The starting design is a 92-residue minibinder that lays two helices against the helices of its target, the Coat F domain from Clostridium. Nothing here is measured: the structures are predicted, and each effect reflects how a model rates the interface.

Target sequence: MGHKPSAKEELKAALNDVIYAQSLLYEAIDIVEDNDNKQLLQNTLSNVNEALSATKTSTYGFKY

Starting design: SDIMALKKRLVHILKLTIAALRNVVPVARAVTSKRAKRTLKRILRAFFRTLHHIQALVNMIIEATGKETEEEKQVFKNAKEITKATNEVLAD

A model of the two together, with the target as the first chain:
Amino acid sequence: MGHKPSAKEELKAALNDVIYAQSLLYEAIDIVEDNDNKQLLQNTLSNVNEALSATKTSTYGFKY
Amino acid sequence: SDIMALKKRLVHILKLTIAALRNVVPVARAVTSKRAKRTLKRILRAFFRTLHHIQALVNMIIEATGKETEEEKQVFKNAKEITKATNEVLAD
């Protein structure tokens, strides 16, 4: 890598990836048929929603 | 104080991301549908990128403060292990 991302750039990239994962999880929950697998994805969505909230909070107050 | 509070929040995000990967990996292995497997692999790649970004942030703070806890070392070890499992699924 010729460019080393700043802390703000890394956090923004993480936020975008978590948002993308959230949208894909909604799709995956819809198309996966096995109920145990659906439940694992629902639990994952809960983790993702919490991670999204924490990441957003970090972007507002980040001074590194 | 503020920097240490930020580090704790980032470590929390790491743990959540590891837990997410631990849940999705077995689902991605189990599905037979081409569409489902493709979607799940995309999810794995997104979490994989998230994991690397947040690890980079935590490492920046550790480097700046000179402080790394045993909990953080264990989280990094767990991240390495789930990365291996994730890469195996993505290569399949």
């Amino acid at each position: 890598m010729g460019h080393k991302p700043s802390a703000k750039e890394e956090l923004k990239a993480a936020l975008n990836d978590v948002i993308y994962a959230q949208s894909l999880l909604y799709e995956a929950i819809d198309i996966v048929e096995d109920n145990d697998n659906k439940q694992l994805l629902q639990n994952t969505l809960s983790n993702v929603n919490e991670a999204l909230s924490a990441t957003k909070t970090s972007t507002y107050g980040f001074k590194y | 104080s503020d920097i240490m509070a930020l580090k704790k929040r980032l470590v929390h995000i790491l743990k959540l991301t590891i837990a997410a990967l631990r849940n999705v990996v077995p689902v991605a292995r189990a599905v037979t549908s081409k569409r489902a497997k493709r979607t799940l692999k995309r999810i794995l790649r997104a979490f994989f990128r998230t994991l690397h970004h947040i690890q980079a942030l935590v490492n920046m703070i550790i480097e700046a403060t000179g402080k790394e806890t045993e909990e953080e070392k264990q989280v990094f070890k767990n991240a390495k292990e789930i990365t291996k499992a994730t890469n195996e699924v993505l290569a399949d």

The binder's first helix follows the target from Asn37 to Phe62, presenting residues that include Leu6, Arg9, Ile13, Leu16 and Val27. Its second helix mainly covers the target from Ala7 to Ile31. There, nonpolar contacts mix with polar ones, as binder Arg35, Arg49 and His53 meet target Glu27, Asp17 and Glu10, respectively. Every swap is made in the binder, and each design is compared with the template, the best design up to that point.

Changing arginine 49 to isoleucine, in the second helix, is predicted to destabilize the complex greatly. The arginine lies against target Asp17 and forms a salt bridge with it, whereas isoleucine keeps the contact without the charge. Binder Asn23 also loses its hydrogen bond to target Thr44. The likely cost is a carboxylate left partly covered and deprived of its partner.

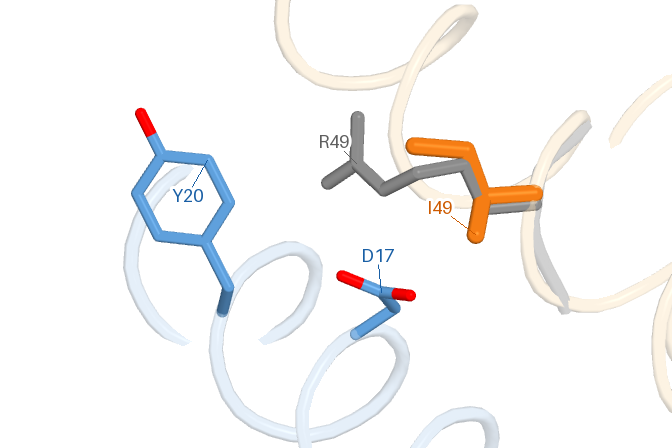
Arginine 49 (gray) to isoleucine (orange), with target Asp17 and Tyr20 in blue. Throughout, dashed lines are the polar contacts of just the one model drawn; the discussion ignores those that don't recur across predictions.

A design with valine 31 to leucine ranks far worse. The valine sits in the loop between the two interface helices and only grazes target Val32, and the longer leucine makes no lasting contact with the target. So small a change in contacts does not explain the size of the loss.

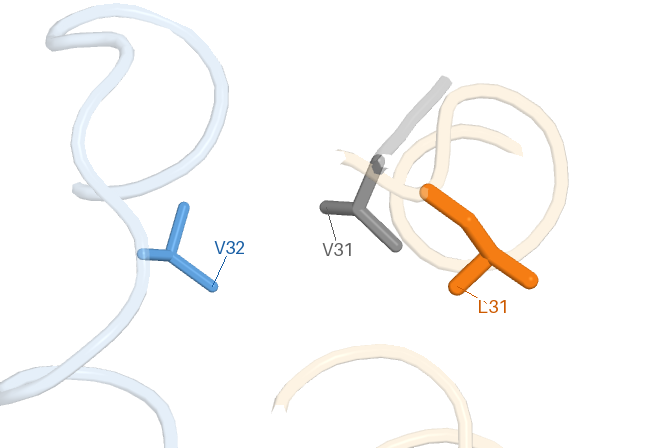
Valine 31 to leucine, beside target Val32.

Pairing isoleucine 13 to glutamate with isoleucine 43 to valine is computed to be strongly unfavorable. In the first helix, the glutamate stays against target Ala54 and Thr55 and adds hydrogen bonds to the side chain and backbone of Thr55. In the second, the valine still meets target Leu24 and Leu25. Some contacts form elsewhere, but binder Arg9 leaves target Ala54 and Ser58, and binder Leu16 leaves target Asn47. Burying a charge may cost more than the hydrogen bonds repay, although the effects of the swaps cannot be separated.

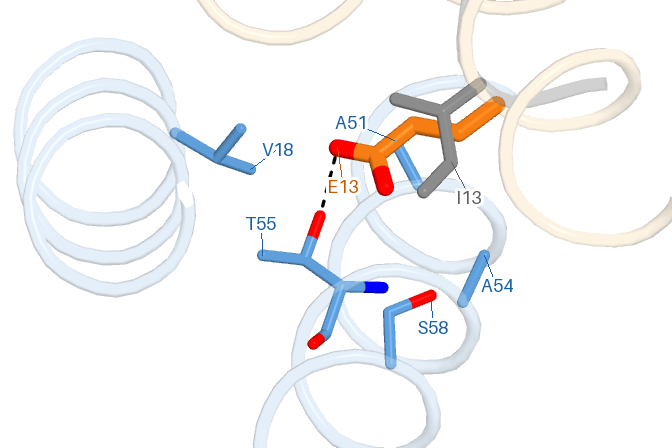
Isoleucine 13 to glutamate, among target Val18, Ala51, Ala54, Thr55 and Ser58.

With isoleucine 13 to methionine and valine 27 to phenylalanine, the design is much less likely to bind, by the model. In the template, the isoleucine rests on target Ala54 and Thr55, and the valine on target Asn37, Leu40 and Leu41. The altered binder cannot be placed on the target with confidence, so there are no reliable new contacts to interpret.

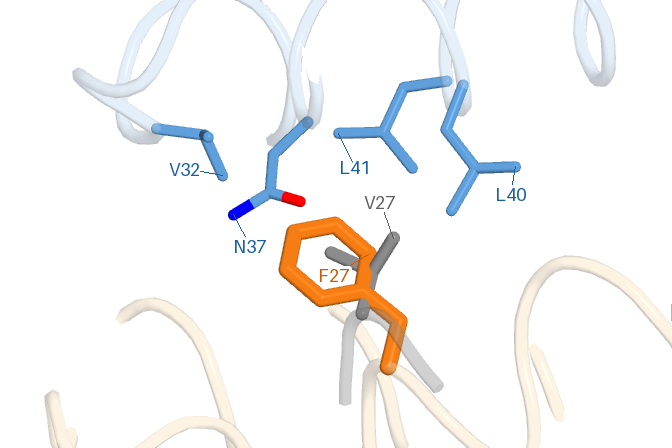
Valine 27 to phenylalanine, with target Val32, Asn37, Leu40 and Leu41.

The single swap of valine 27 to leucine ranks worse. Leucine reaches the same target residues, Asn37, Leu40 and Leu41, but the surroundings loosen. Binder Val24 parts from target Thr44, binder Leu40 from target Leu41, and binder Arg35 loses its salt bridge to target Glu27. The longer side chain may prop this end of the interface open.

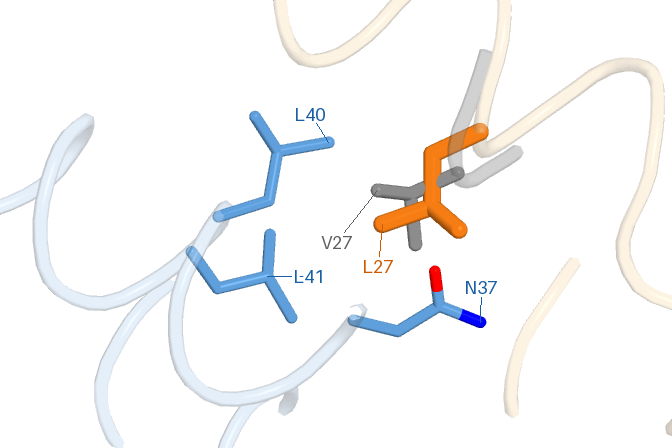
Valine 27 to leucine, against target Asn37, Leu40 and Leu41.

Swapping aspartate 2 to proline is predicted to stabilize the complex. Neither residue makes steady contact with the target, so the interface offers no direct explanation. Proline is often well suited to the beginning of a helix, and it may help order the start of the first one. This design becomes the template.

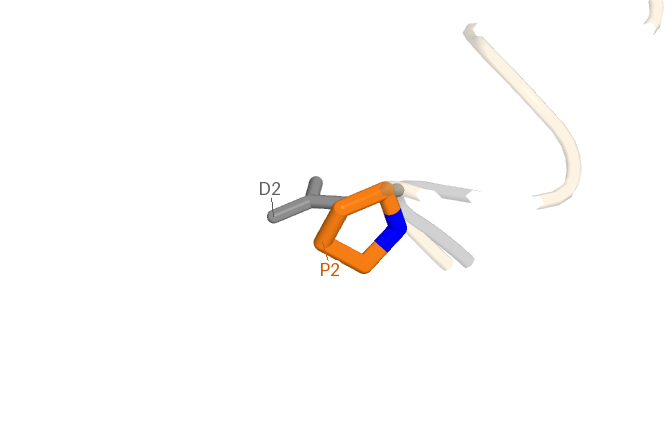
Aspartate 2 to proline, with no target residue near enough to show.

On the new template, valine 27 to phenylalanine is computed to be highly unfavorable. The ring keeps target Asn37 and Leu41 but trades target Leu40 for Val32. As with leucine, binder Val24 loses target Thr44 and binder Arg35 loses its salt bridge, and here binder Leu6 also slips from target Ser58. The shared losses suggest that the site has little room for anything larger than valine.

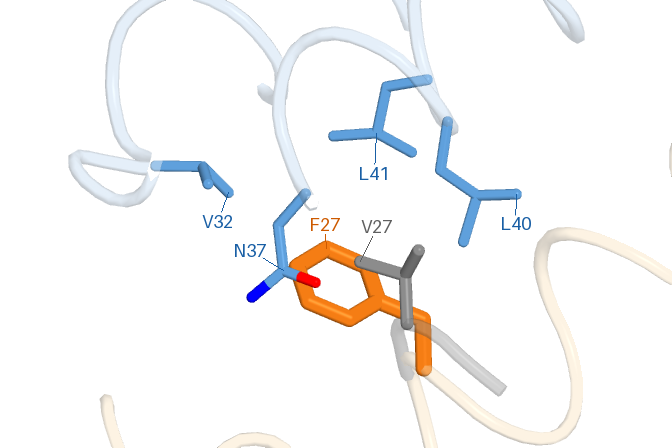
Valine 27 to phenylalanine, near target Val32, Asn37, Leu40 and Leu41.

Changing lysine 37 to arginine leaves the ranking about where it was. This second-helix position has no persistent contact with the target in either form, and the positive charge is conserved. The template keeps its lysine.

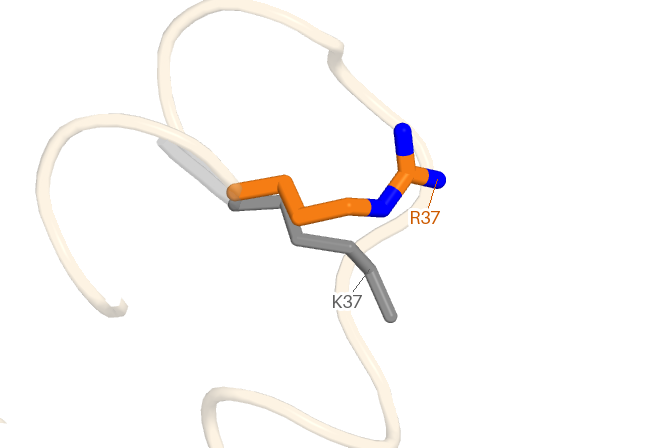
Lysine 37 to arginine, with no target residue within drawing range.

A design combining threonine 39 to isoleucine with arginine 49 to lysine is less likely to bind, by the model. The isoleucine sits on target Glu27 and Ala28, as the threonine does. The lysine still touches target Asp17 but forms no salt bridge, so a positive charge alone does not ensure the pairing made by arginine's longer reach and broad guanidinium group. That loss echoes the earlier swap at position 49, though the change at 39 may share the blame.

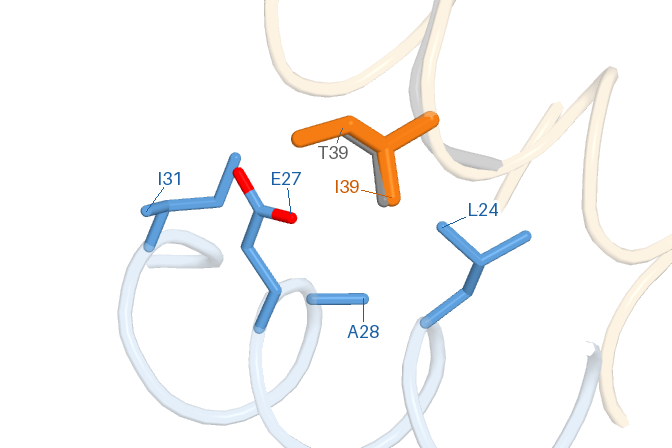
Threonine 39 to isoleucine, among target Leu24, Glu27, Ala28 and Ile31.

Together, alanine 46 to isoleucine and leucine 57 to alanine are predicted to destabilize the complex severely. Position 46 spreads from target Ala21 onto Asp17 and Tyr20 as well, while position 57 gives up target Glu10 and Leu11 and retains only Ala7. Between them, binder Thr50 loses target Val18. Added bulk in the middle of the helix, a hollow farther along, or both could be responsible, and new contacts from binder Leu10 and His53 do not make up the difference.

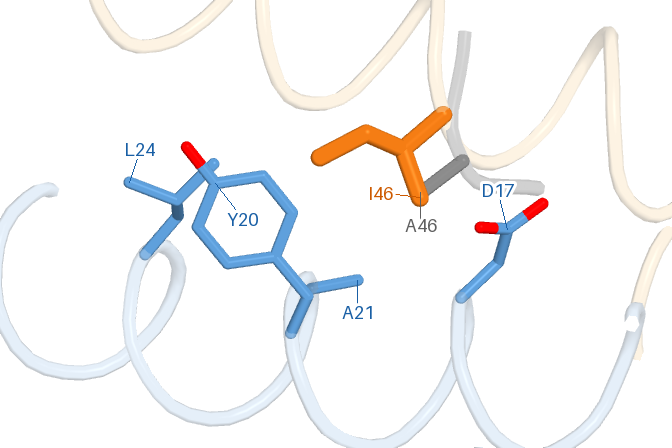
Alanine 46 to isoleucine, facing target Asp17, Tyr20, Ala21 and Leu24.

The swap of valine 27 to threonine ranks far below the template. Threonine holds on to target Asn37 and Leu41 but loses target Leu40. It has nearly the shape of valine, with a hydroxyl in place of a methyl, so crowding is an unlikely cause. The target's leucine patch appears to need a partner that is nonpolar as well as compact.

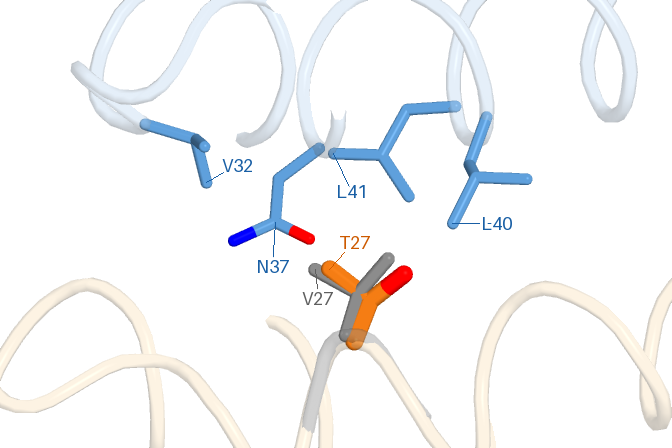
Valine 27 to threonine, beside target Val32, Asn37, Leu40 and Leu41.

Changing leucine 16 to alanine is computed to be very unfavorable. From the middle of the first helix, the leucine spans target Asn47, Glu50 and Ala51, whereas alanine merely brushes Asn47 and Ala51. Binder Leu6 and Arg9 also lose contact with target Ser58 and Ala54, respectively. The leucine probably fills the space above the target's small Ala51 and steadies this stretch of helix.

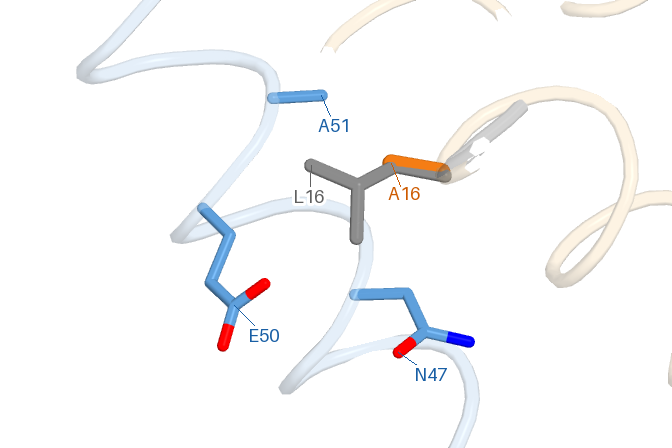
Leucine 16 to alanine, opposite target Asn47, Glu50 and Ala51.

With histidine 53 to arginine, the design is about as likely to bind as the template, by the model. Both side chains lie on target Ala13 and Ala14, but arginine replaces a hydrogen bond to target Glu10 with salt bridges to Glu10 and Asp17. Binder Thr39 gains target Leu24, while binder Met60 loses target Ala7. The new ion pairs may only repay the cost of desolvating and ordering a flexible side chain. The histidine stays.

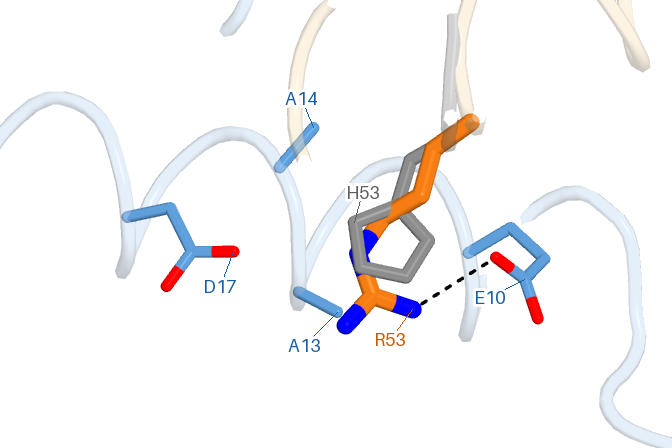
Histidine 53 to arginine, with target Glu10, Ala13, Ala14 and Asp17.

The combination of arginine 9 to isoleucine and asparagine 23 to glycine is computed to be roughly neutral. Position 9 keeps target Ala54 and loses Thr57. In this template the asparagine only skims target Leu40, Asn43, Thr44 and Asn47, and glycine remains in faint contact with Leu40 and Thr44. Neither original side chain seems essential, unless the swaps offset each other, and neither swap is carried forward.

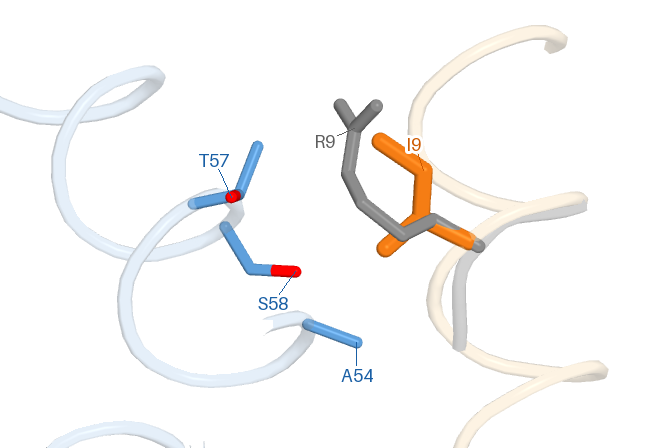
Arginine 9 to isoleucine, near target Ala54, Thr57 and Ser58.

Swapping alanine 19 to isoleucine makes no appreciable difference to the ranking. Either side chain makes only glancing contact with target Asn47, so the added nonpolar surface apparently finds little to cover. The template is unchanged.

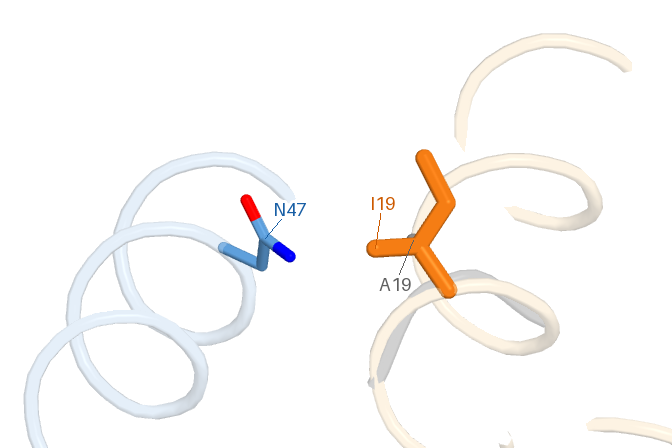
Alanine 19 to isoleucine, beside target Asn47.

One position along, alanine 20 to serine is computed to be favorable. Alanine lightly touches target Thr44 and Asn47, and serine extends that light contact to Val48. On the other helix, binder Thr39 gains a hydrogen bond to target Glu27. A small hydroxyl group may suit these partly polar surroundings, but the serine shows no hydrogen bond of its own to the target, and the cause remains uncertain. Ser20 joins Pro2 in the template.

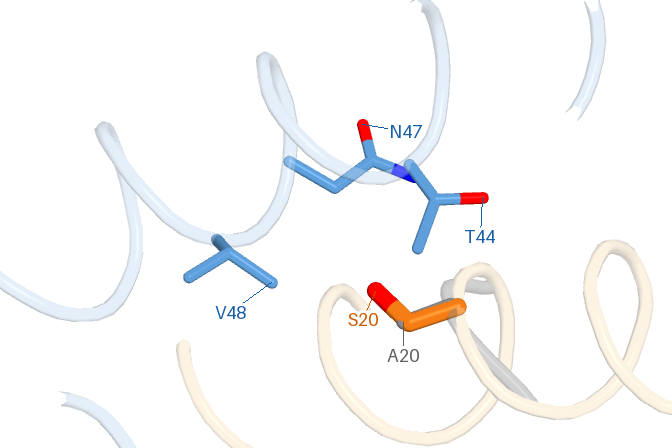
Alanine 20 to serine, facing target Thr44, Asn47 and Val48.

A design carrying leucine 16 to isoleucine and arginine 42 to methionine ranks worse. The isoleucine retains target Asn47, Glu50 and Ala51, and the methionine settles onto target Leu24, where the arginine scarcely reaches Tyr20 and Leu24. The hydrogen bond from binder Thr39 to target Glu27 disappears. Altered branching at 16 or the loss of charge at 42 could matter, and this design cannot tell them apart.

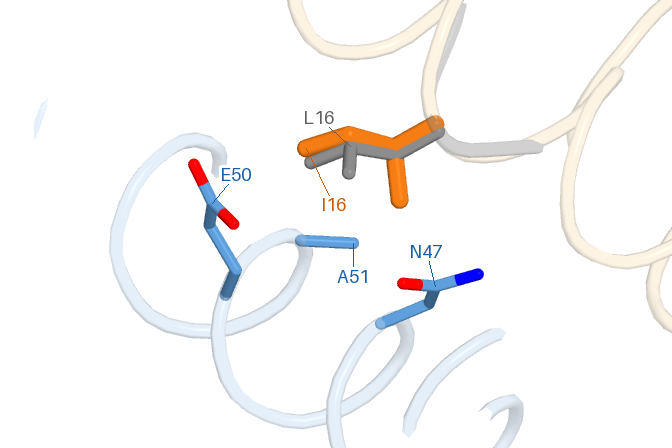
Leucine 16 to isoleucine, against target Asn47, Glu50 and Ala51.

Changing leucine 16 to histidine is predicted to destabilize the complex sharply. Histidine forms a hydrogen bond with target Asn47 and stays against Glu50, but no longer covers Ala51. Binder Arg9 comes away from target Ala54 and Ser58, and binder Thr39 loses its hydrogen bond. Taken with the alanine swap, this suggests that a polar bond is a poor substitute for leucine's nonpolar fit.

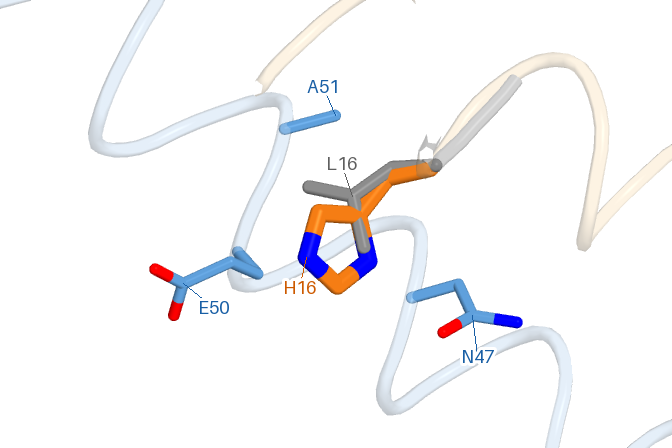
Leucine 16 to histidine, with target Asn47, Glu50 and Ala51.

With phenylalanine 47 to leucine and leucine 57 to valine, the design is more likely to bind, by the model. Position 47 keeps target Ala21 while giving up Thr44 and Val48. Valine at 57, unlike the earlier alanine, preserves contact with target Ala7, Glu10 and Leu11. Binder Ala56 now reaches target Glu10, although binder Thr39 loses its hydrogen bond to target Glu27. The smaller side chains may let the second helix seat more comfortably, but neither swap can be credited alone. Both are kept.

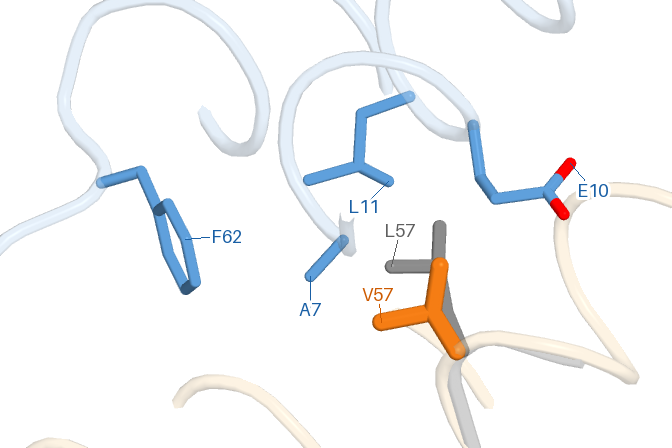
Leucine 57 to valine, among target Ala7, Glu10, Leu11 and Phe62.

The best design overall thus carries aspartate 2 to proline, alanine 20 to serine, phenylalanine 47 to leucine and leucine 57 to valine. It ranks far better than the starting design, and its interface is predicted with confidence.

Final design: SPIMALKKRLVHILKLTIASLRNVVPVARAVTSKRAKRTLKRILRALFRTLHHIQAVVNMIIEATGKETEEEKQVFKNAKEITKATNEVLAD

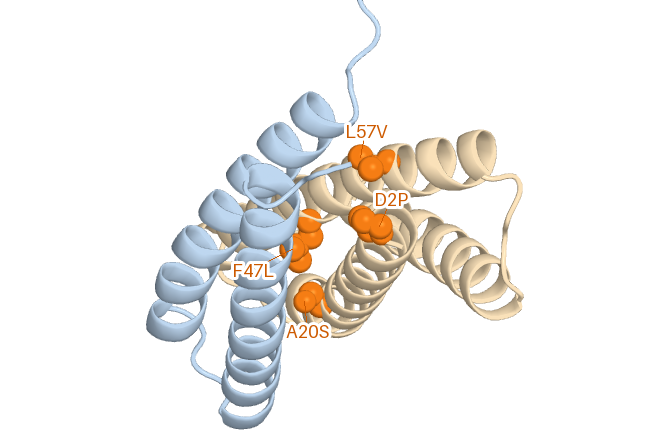
The final complex, with the target in pale blue, the binder in pale orange and the side chains that differ from the start as orange spheres.

For this target, the predictions favor two helices with closely sized nonpolar side chains and a well-placed positive charge. On the binder's first helix, they favor leucine at 16, over target Asn47, Glu50 and Ala51, and valine at 27, against target Leu40 and Leu41. On the second, they favor arginine at 49, paired with target Asp17. Isoleucines at binder positions 13 and 43, alanine at 46, leucine at 47 and valine at 57 add to the preferred surface, though the evidence for each comes from paired swaps. Serine at 20 and proline at 2 help with little or no direct contact.

The changes to avoid, by the model, are a larger or polar side chain at binder position 27, a small or polar one at 16, loss of the salt bridge at 49, and leucine in place of the loop's Val31. Glutamate at 13, bulk at 46 and alanine at 57 are suspect, with less certainty. Extra hydrogen bonds and salt bridges bring no dependable predicted gain, and the designs that rank best keep the fit of binder Leu16 and Val27 and the ion pair of binder Arg49 intact.